Client: The target is an Hpt domain protein from Alphaproteobacteria, and the sequence may be one domain of a longer protein. Target sequence: MSSLQPNGDDPIDLAHLDNFTSGDKTLQSDVLKLFLDHVPAYLDQLDDTTSDQRKEQLHRLKGTARSVGAWPLAKLAEKAEQADFDEQLPLIRAMREEFARLKAFLP
The starting binder is an antibody Fv with a heavy chain (HC) and a light chain (LC), each numbered sequentially. Starting sequence: VH: EVQLLESGGGLVRPGGSLRLSCAASEFFDDLDVMVWVRQAPGKGLEWVSAILRSGGSTYYADSVKSRFTISRDNSKNTLYLQMNSLRAEDTAVYYCARRHIFYAGDKLLWGRGTLVTVSS VL: QSVLTQPPSVSAAPGQKVAVSCSGSSSNFGRRLISWYQQLPGTAPKLLIYDDNDRPSGIPDRFSGSKSGTSATLGITGLQTGDEADYYCGTLRLKSFTNVFGGGTRLTVL

Predicted complex (target, then binder):
Amino acid sequence: MSSLQPNGDDPIDLAHLDNFTSGDKTLQSDVLKLFLDHVPAYLDQLDDTTSDQRKEQLHRLKGTARSVGAWPLAKLAEKAEQADFDEQLPLIRAMREEFARLKAFLP
Amino acid sequence: EVQLLESGGGLVRPGGSLRLSCAASEFFDDLDVMVWVRQAPGKGLEWVSAILRSGGSTYYADSVKSRFTISRDNSKNTLYLQMNSLRAEDTAVYYCARRHIFYAGDKLLWGRGTLVTVSS
Amino acid sequence: QSVLTQPPSVSAAPGQKVAVSCSGSSSNFGRRLISWYQQLPGTAPKLLIYDDNDRPSGIPDRFSGSKSGTSATLGITGLQTGDEADYYCGTLRLKSFTNVFGGGTRLTVL
Repeated sequence: MSSLQPNGDDPIDLAHLDNFTSGDKTLQSDVLKLFLDHVPAYLDQLDDTTSDQRKEQLHRLKGTARSVGAWPLAKLAEKAEQADFDEQLPLIRAMREEFARLKAFLP
Repeated sequence: EVQLLESGGGLVRPGGSLRLSCAASEFFDDLDVMVWVRQAPGKGLEWVSAILRSGGSTYYADSVKSRFTISRDNSKNTLYLQMNSLRAEDTAVYYCARRHIFYAGDKLLWGRGTLVTVSS
Repeated sequence: QSVLTQPPSVSAAPGQKVAVSCSGSSSNFGRRLISWYQQLPGTAPKLLIYDDNDRPSGIPDRFSGSKSGTSATLGITGLQTGDEADYYCGTLRLKSFTNVFGGGTRLTVL
């Protein structure tokens, strides 16, 4: 069982998530479930190589990650948002790996 | 683009009741948070109530707790505010508004408002 | 008690620029994201700025937002008579999903 103490490398800042959900553990669980259920679809939409909308989707994913305290994922989304179209694929792969790390971190 | 249209405002005596409705032009998303905000004549904006689409969690300003009930009918894409035991200080334009659960700040999309007047 | 404080009024001439301030009494103001709303006379509020400095589609770039320390600022350049309105800052109180608004600032364009 990994430590629940915050550090800079944790995939999610649980103290931030607690503040976001007003200390309501039921709301926290519901919000986290919504996050975990929707992020895979956001990531799949980024693989559309013909879309000029990739920047908008990266911005959306960045905002979603920030709201729950998923800072490493948010930073990758920000980097990808700022990158040239052809340089985005390695960053998107890193985002998928980071999301998997986040899922494994959660009980 | 989502459009929000409030209805149900009017003149009511102190102690009376009204139910406000807010119809949305598109179906509510399970990520939406719907809110009511009011503005008394010549005054600023005051948050009144919020409801999460998922889970049914509701929140109220202290000034309206126990008197107002927020609810929704997702099949009709409609938000409601049941207002009971109305007081003169409840007189205001009531706005329906929408935000997304994952925005940390408020990013409200506003309806056009409906006027509630509480007067003898 | 997350009260957002705005000056009650500001004024400037057409073509000039103006700044509207918004400050918080909460110690975690810097972590909050600030939005700005324009309310033209007799109309509903309209989103001008969100996430401190982002503009929705259709908002011209003469409207800008910034935040430093415990204060957020709405900047308006190239003032037009149609900018005469009430301007509100707003944020989300993290504890309860409560929307908090400043008291509003009336802009007069002379």
Where does it sit?

Consultant: On a mostly helical face of the target, running from His16 to Val68. Every structure and every binding outcome we discuss is a model's output; none is a laboratory measurement. In the modelled complex, HC Phe102 packs against target Leu34, Phe35, Thr64 and Val68, and its backbone hydrogen-bonds to target Ser67. HC Leu31 covers target Leu34 and His38, and HC Asp30 also lies on Leu34. On the light chain, the backbones of Leu94 and Lys95 hydrogen-bond to target Ser22, Lys95 also packs there, and Phe97 rests on target Phe20 and Leu27.

Client: Take HC p.Ser54Val in CDR-H2 with HC p.His100Phe in CDR-H3. Is this mutant predicted to strengthen or weaken binding?

Consultant: Neither; predicted binding stays about the same, and the parent sequence stands. Ser54 has no steady contact, while Val54 packs on target Leu34. His100 only grazes target Tyr42; Phe100 packs on it and on Arg60. The added contacts are plausible for nonpolar side chains, but they bring no predicted gain.

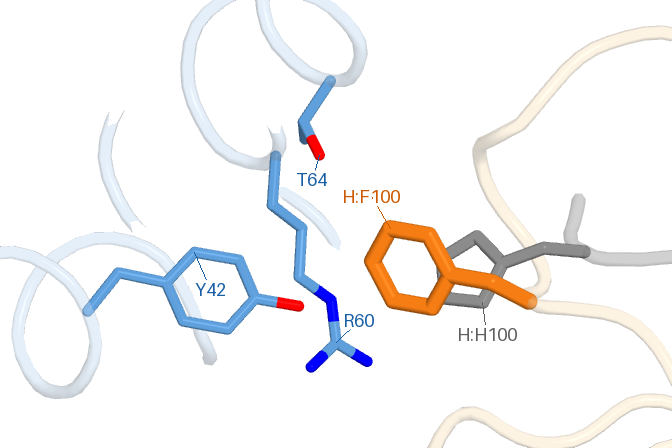
HC p.His100Phe, with the old side chain in gray, the new one in orange and target Tyr42, Arg60 and Thr64 in blue. Only one of the repeated predictions is pictured each time, with dashes for its possible hydrogen bonds; the text follows the consensus of the predictions, so the two can differ.

Client: Now three CDR-H3 mutations: HC p.Ile101Phe, p.Phe102Ser and p.Ala104Lys. If this mutant were made, would it lose grip on the target?

Consultant: Yes, its grip is predicted to loosen, so the parent sequence is kept. Ile101 lightly touches target Phe20, Val31 and Leu34, Ala104 lightly touches Phe20 and Ser67, and Phe102 has the broad contacts already described. The model finds no reliable placement for the mutant. Serine is too small and polar to replace phenylalanine's packing, which may contribute, but the three changes can't be separated.

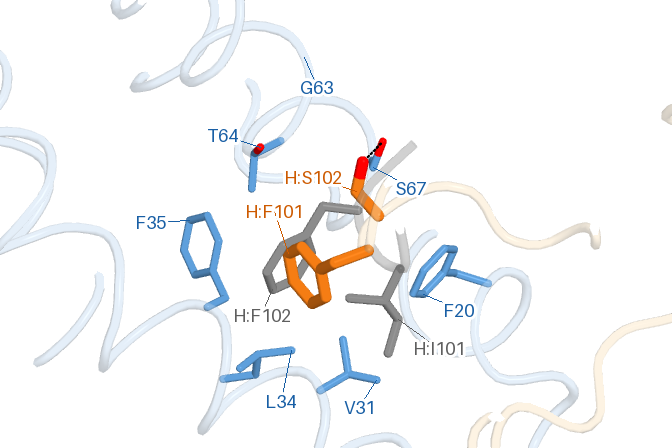
HC p.Phe102Ser and p.Ile101Phe, shown near target Phe20, Val31, Leu34, Phe35, Gly63, Thr64 and Ser67.

Client: Indicate whether HC p.Ser54Tyr, p.His100Val and p.Phe102Thr, together with LC p.Leu94Gly in CDR-L3, raise, lower or preserve binding.

Consultant: The prediction is that they lower it; the parent sequence is unchanged. HC Phe102 again gives up its aromatic ring, here for a small, polar threonine, and LC Leu94 is the residue whose backbone bonds to target Ser22. Poorer packing at 102 is a likely factor, but with four mutations and no dependable mutant pose, the blame can't be assigned.

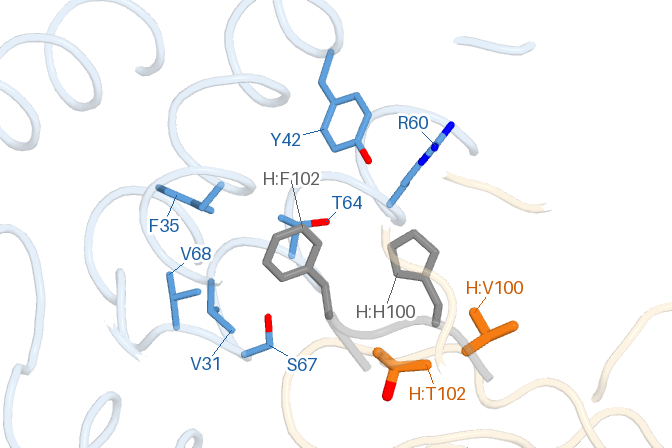
HC p.Phe102Thr and p.His100Val, laid onto the earlier pose beside target Val31, Phe35, Tyr42, Arg60, Thr64, Ser67 and Val68.

Client: Does the mutant with HC p.Asp30Arg in CDR-H1, p.Ser54Arg in CDR-H2, and p.Ile101Leu and p.Tyr103Glu in CDR-H3 confer improved recognition?

Consultant: No, recognition is predicted to worsen, and the parent sequence remains. Asp30 packs on target Leu34 and Ile101 lightly touches Phe20, Val31 and Leu34; Ser54 and Tyr103 have no steady contact. The new interface isn't resolved with confidence. Two large, charged arginines may suit the nonpolar surface around Leu34 poorly, though the modelled contacts can't confirm that.

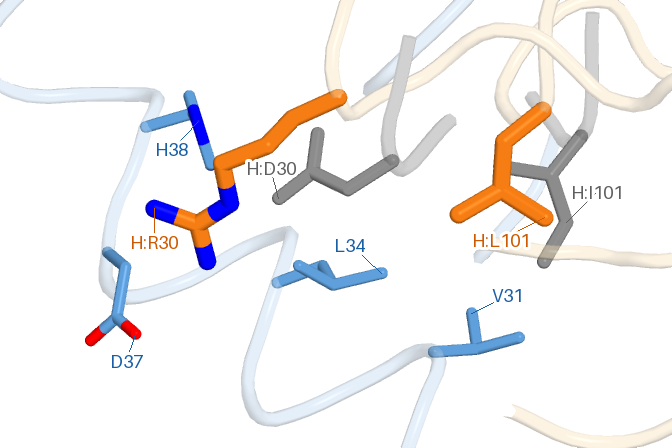
HC p.Ile101Leu and p.Asp30Arg, drawn with target Val31, Leu34, Asp37 and His38.

Client: Next, HC p.Leu31Lys in CDR-H1 and LC p.Lys95Gly in CDR-L3. Is binding predicted to strengthen or weaken?

Consultant: To weaken, so we stay with the parent sequence. HC Leu31 packs on target Leu34 and His38; LC Lys95 packs on target Ser22 and bonds to it through its backbone. The mutant's contacts can't be placed reliably. Putting a charged lysine where leucine meets Leu34 probably costs something, but the glycine may contribute too.

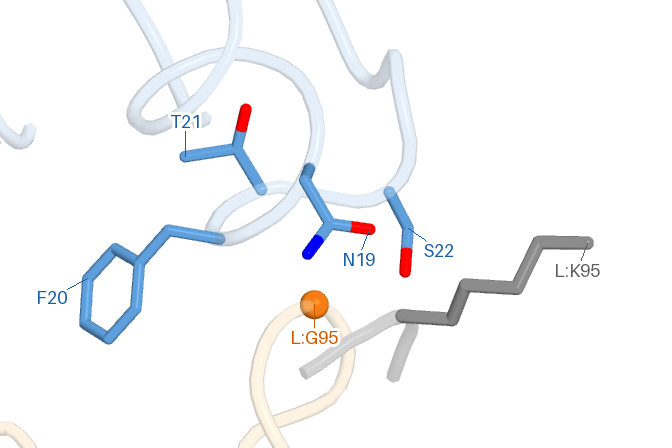
LC p.Lys95Gly, shown with target Asn19, Phe20, Thr21 and Ser22.

Client: And HC p.Ser57Thr in CDR-H2 with LC p.Tyr50Trp, a framework position? Would this mutant lose its grip?

Consultant: No, its predicted grip stays about the same, and the parent sequence carries on. HC Ser57 has no steady contact and LC Tyr50 only brushes target His59. Both replacements are conservative and sit where little contact exists, which may be why so little changes. The mutant's own contacts are uncertain.

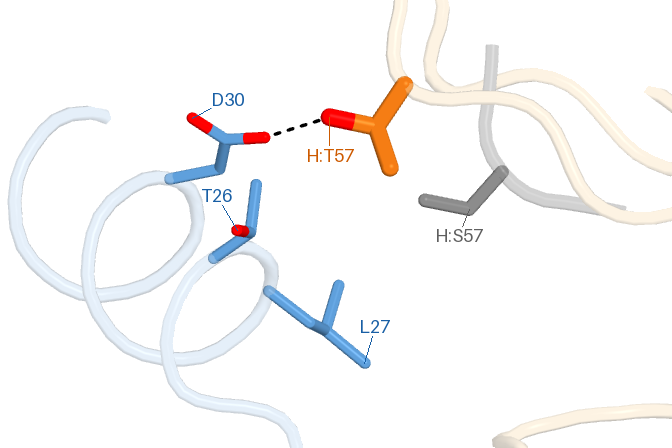
HC p.Ser57Thr, in view of target Thr26, Leu27 and Asp30.

Client: Does pairing HC p.Leu31Phe with HC p.Ser54Phe raise, lower or preserve binding?

Consultant: It lowers it, according to the prediction, and the parent sequence holds. Leu31 covers target Leu34 and His38, while Ser54 has no steady contact. Phenylalanine is still nonpolar, so polarity isn't the issue; two bulky rings may simply fit less well. No firm pose supports that, and the two mutations aren't isolated.

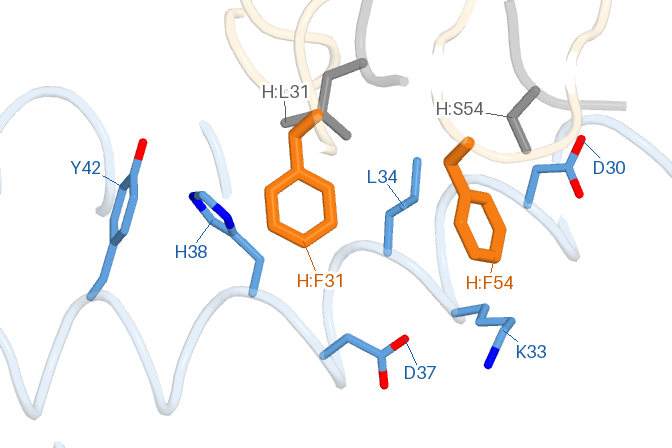
HC p.Leu31Phe and p.Ser54Phe, facing target Asp30, Lys33, Leu34, Asp37, His38 and Tyr42.

Client: What about HC p.Phe102Asn with LC p.Tyr50Met? Does that confer improved recognition?

Consultant: No, predicted recognition worsens, leaving the parent sequence in place. HC Phe102 fills the space among target Leu34, Phe35, Thr64 and Val68, whereas LC Tyr50 barely meets His59. Small, polar asparagine can't supply the same nonpolar packing, so position 102 is the likelier cause, but the model gives no trustworthy mutant pose and Met50 isn't tested alone.

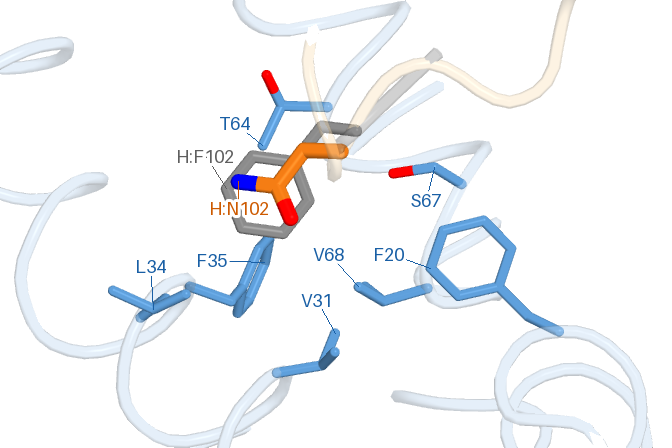
HC p.Phe102Asn, laid onto the earlier pose among target Phe20, Val31, Leu34, Phe35, Thr64, Ser67 and Val68.

Client: Turning to CDR-L3, is the LC p.Leu94Lys and p.Phe97Ser mutant predicted to bind more strongly or more weakly?

Consultant: Neither; it is modelled as about equal, so the parent sequence stays. LC Leu94's backbone bond to target Ser22 gives way to Lys94 packing on Phe20. Phe97's packing on Phe20 and Leu27 shrinks to a light touch on Leu27. Elsewhere, HC Leu52 now packs on target Asp30 and HC Ile101 on Leu34. These gains may offset the lost aromatic packing.

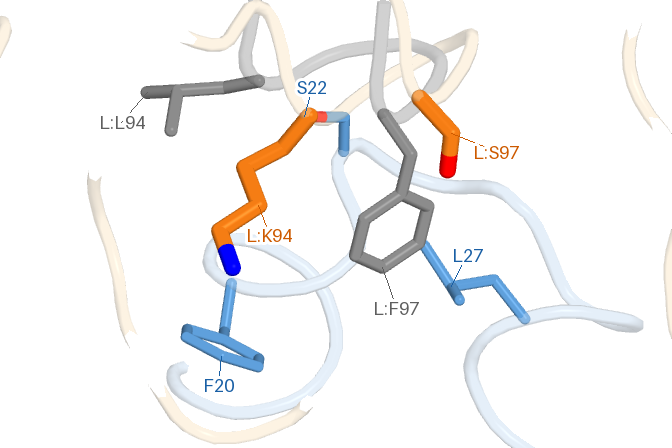
LC p.Leu94Lys and p.Phe97Ser, with the old binder laid onto the new pose by target Phe20, Ser22 and Leu27.

Client: If HC p.Gly55Gln and p.Ile101Arg were combined with LC p.Leu94Glu, would the mutant lose grip?

Consultant: Yes, its grip is expected to loosen, and the parent sequence is retained. HC Gly55 has no steady contact, HC Ile101 lightly touches target Phe20, Val31 and Leu34, and LC Leu94 bonds to Ser22 through its backbone. A charged arginine probably suits Ile101's nonpolar neighbours badly, but the mutant pose is unreliable and the effects stay entangled.

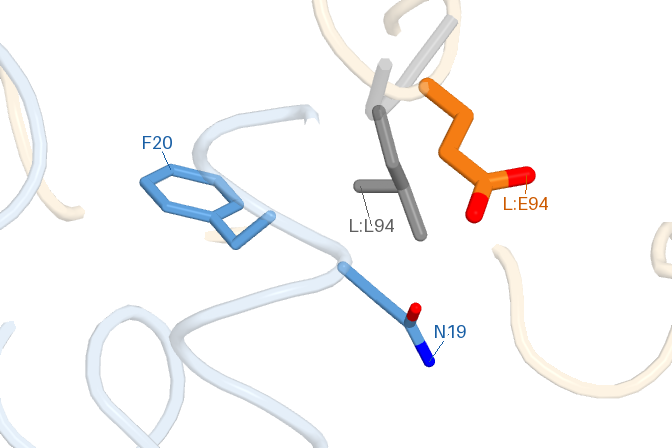
LC p.Leu94Glu, shown near target Asn19 and Phe20.

Client: Do HC p.Gly55Ser, p.Tyr103Asp and p.Ala104Glu together raise, lower or preserve binding?

Consultant: They raise it, by a large predicted margin, and this mutant becomes the parent sequence. Ala104 only skims target Phe20 and Ser67; Glu104 packs on Arg66 and Ser67 and forms a salt bridge with Arg66. Ser55 gains a light touch on Asp30, while residue 103 has no steady contact before or after. The opposite charges at 104 and Arg66 offer a likely reason, though the mutations come as a set.

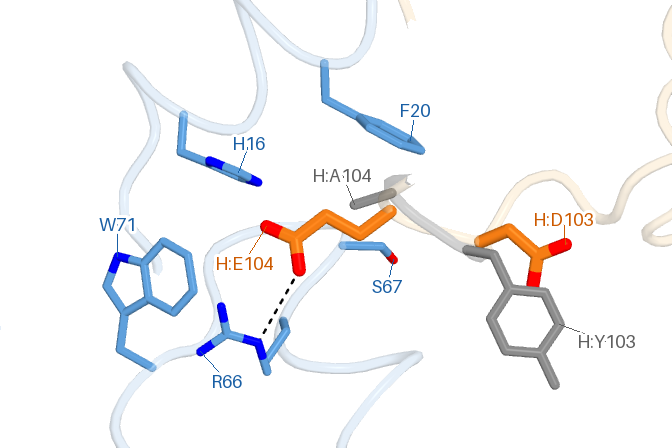
HC p.Ala104Glu and p.Tyr103Asp, beside target His16, Phe20, Arg66, Ser67 and Trp71.

Client: On that new parent sequence, does LC p.Leu94Asn, p.Ser96Leu and p.Phe97Ser improve recognition?

Consultant: No; recognition is predicted to be about unaffected, and the parent sequence doesn't change. Leu94 lightly touches target Ser22, and Asn94 touches Phe20 as well. Ser96 makes no steady contact, but Leu96 packs on Phe20 and Leu27. Phe97 packs on Leu27, and Ser97 loses that. Nonpolar contact seems to move from residue 97 to 96, which may balance out.

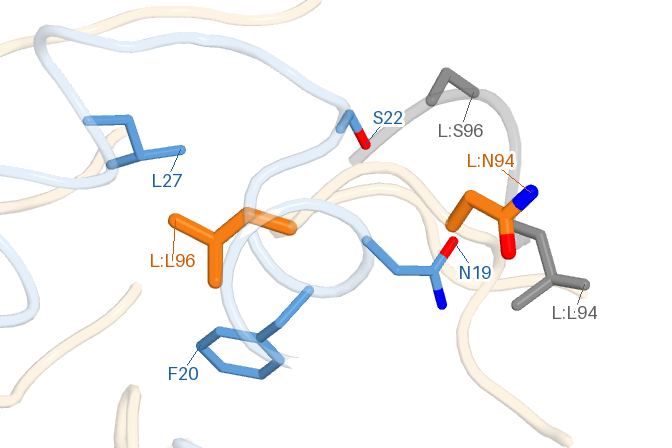
LC p.Ser96Leu and p.Leu94Asn, with the old binder laid onto the new pose by target Asn19, Phe20, Ser22 and Leu27.

Client: Then HC p.Ile101Val, LC p.Arg32Tyr in CDR-L1 and LC p.Phe97Val. Stronger or weaker?

Consultant: Weaker, by prediction, so the parent sequence is kept. HC Ile101 packs on target Val31 and Leu34; the smaller Val101 keeps only Leu34, a possible part of the loss. LC residue 32 has no steady contact either way, and residue 97 still packs on Leu27. A regained backbone bond from LC Lys95 to Ser22 doesn't rescue the mutant.

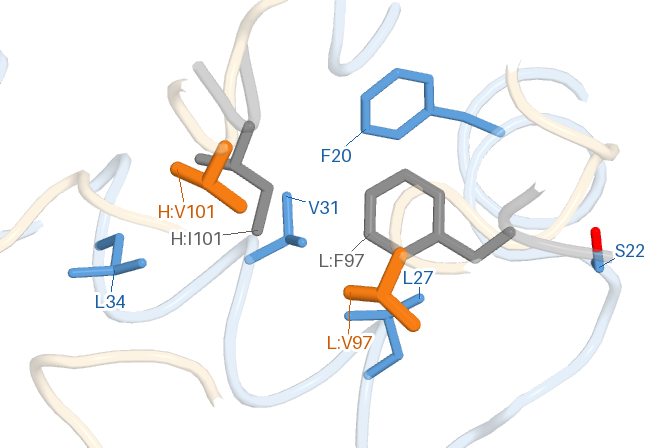
HC p.Ile101Val and LC p.Phe97Val, drawn with target Phe20, Ser22, Leu27, Val31 and Leu34.

Client: If LC p.Asp54Asn in CDR-L2 and LC p.Arg93Gly in CDR-L3 were made, would grip be lost?

Consultant: No, the predicted grip tightens, and this mutant is the new parent sequence. Asp54 has no steady contact, while Asn54 lightly touches target His59; residue 93 makes none before or after. Elsewhere, HC Glu104 now packs on Gly63 and LC Ser96 hydrogen-bonds to Ser22. The direct contacts explain little, so the cause stays open.

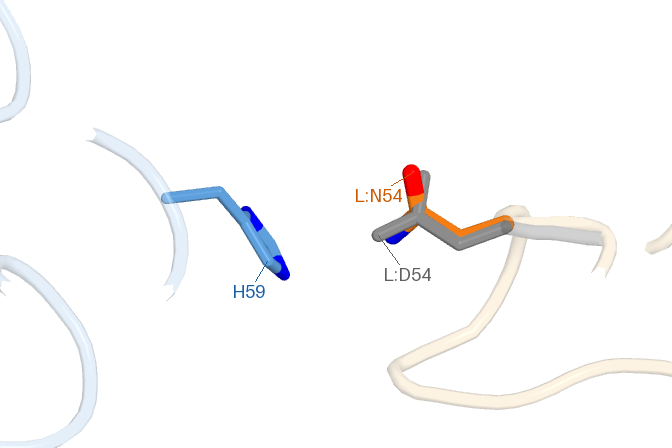
LC p.Asp54Asn, with the old binder laid onto the new pose near target His59.

Client: Indicate whether HC p.Arg53Trp in CDR-H2, with LC p.Asp52Asn in CDR-L2 and LC p.Phe97Leu and p.Thr98Glu in CDR-L3, raises, lowers or preserves binding.

Consultant: Raises it, in the model's estimate, and the parent sequence is updated to this mutant. LC residue 97 packs on target Leu27 as either phenylalanine or leucine; the other three positions have no steady contact before or after. Elsewhere, HC Leu52 now packs on Asp30 and Leu34, and HC Ser57 hydrogen-bonds to Asp30. Against that, HC Phe102 loses its backbone bond to Ser67 and HC Glu104 its packing on Gly63 and Arg66. The contacts don't show which mutation matters.

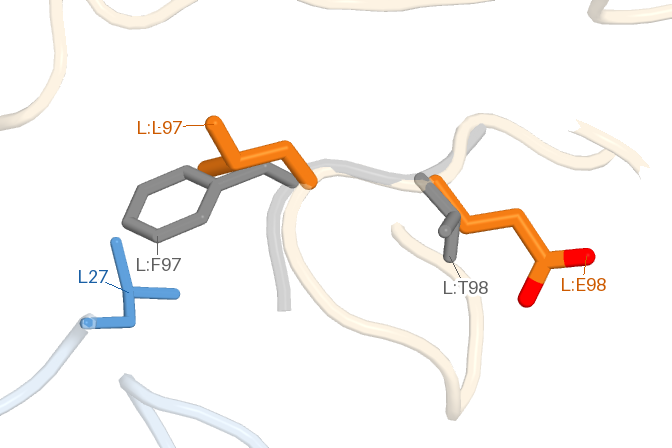
LC p.Phe97Leu and p.Thr98Glu, with the old binder laid onto the new pose by target Leu27.

Client: Does HC p.Leu52Met with HC p.Phe102Val and LC p.Leu97Asn confer improved recognition?

Consultant: No, predicted recognition worsens greatly, and the parent sequence stands. HC Leu52 packs on target Asp30 and Leu34, HC Phe102 on Leu34, Phe35, Thr64, Ser67 and Val68, and LC Leu97 on Leu27. All three contact residues change at once and no dependable pose results. Valine stays nonpolar but is much smaller than phenylalanine, so lost packing is a reasonable inference.

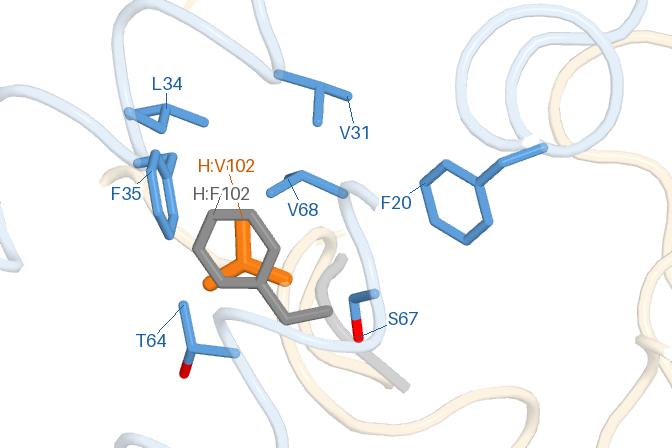
HC p.Phe102Val, among target Phe20, Val31, Leu34, Phe35, Thr64, Ser67 and Val68.

Client: And HC p.Ser57Gly with LC p.Ser96Gln: is binding predicted to strengthen or weaken?

Consultant: Neither; the prediction is roughly level, and the parent sequence stays. HC Gly57 loses Ser57's hydrogen bond to target Asp30, and HC Leu52 stops packing there, but HC Ser55 now does. LC Gln96 keeps Ser96's bond and packing at Asp24 and adds packing on Leu27, while LC Arg32 gains a bond to Asn19. Gains and losses may cancel.

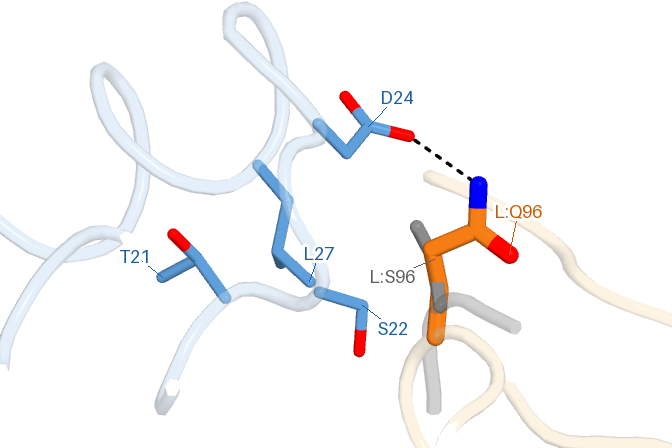
LC p.Ser96Gln, shown with target Thr21, Ser22, Asp24 and Leu27.

Client: So which design is best overall?

Consultant: The mutant that brings in HC p.Arg53Trp, LC p.Asp52Asn, LC p.Phe97Leu and LC p.Thr98Glu, on top of the earlier carried-forward mutations. It is predicted to bind far better than the starting design. Final sequence: VH: EVQLLESGGGLVRPGGSLRLSCAASEFFDDLDVMVWVRQAPGKGLEWVSAILWSSGSTYYADSVKSRFTISRDNSKNTLYLQMNSLRAEDTAVYYCARRHIFDEGDKLLWGRGTLVTVSS VL: QSVLTQPPSVSAAPGQKVAVSCSGSSSNFGRRLISWYQQLPGTAPKLLIYDNNNRPSGIPDRFSGSKSGTSATLGITGLQTGDEADYYCGTLGLKSLENVFGGGTRLTVL

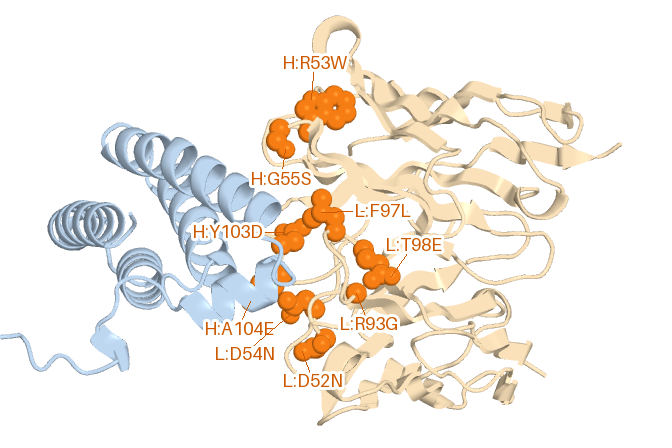
The whole final complex, with the target in pale blue, the binder in pale orange and the side chains that differ from the start as orange spheres.

Client: What does this target want from a binder?

Consultant: The predictions favor a nonpolar heavy-chain core. Keep phenylalanine at HC 102, against target Leu34, Phe35, Thr64 and Val68: serine, threonine, asparagine and valine all appear only in weaker mutants, though never alone. Keep leucine at HC 31 and isoleucine at HC 101, since every replacement tried there, charged or nonpolar, also comes with a loss. Leucine at HC 52 looks worth keeping, on thinner evidence.

Around that core, polar groups suit the polar residues. Glutamate at HC 104 fits a region containing target Arg66, while lysine there appears in a weaker mutant; still, the final model keeps Glu104 packed only on Ser67, so the salt bridge is not assured. Small serines at HC 55 and 57 can bond to target Asp30, although 57 tolerates threonine or glycine.

The light chain is more forgiving. LC 97 does well with a nonpolar residue on target Leu27, yet serine is tolerated when position 94 or 96 changes too. LC 94 accepts lysine or asparagine, while glycine and glutamate occur in weaker mutants. LC 96 accepts serine, leucine or glutamine. Above all, avoid shrinking HC Phe102 or placing charge at HC 31 or 101.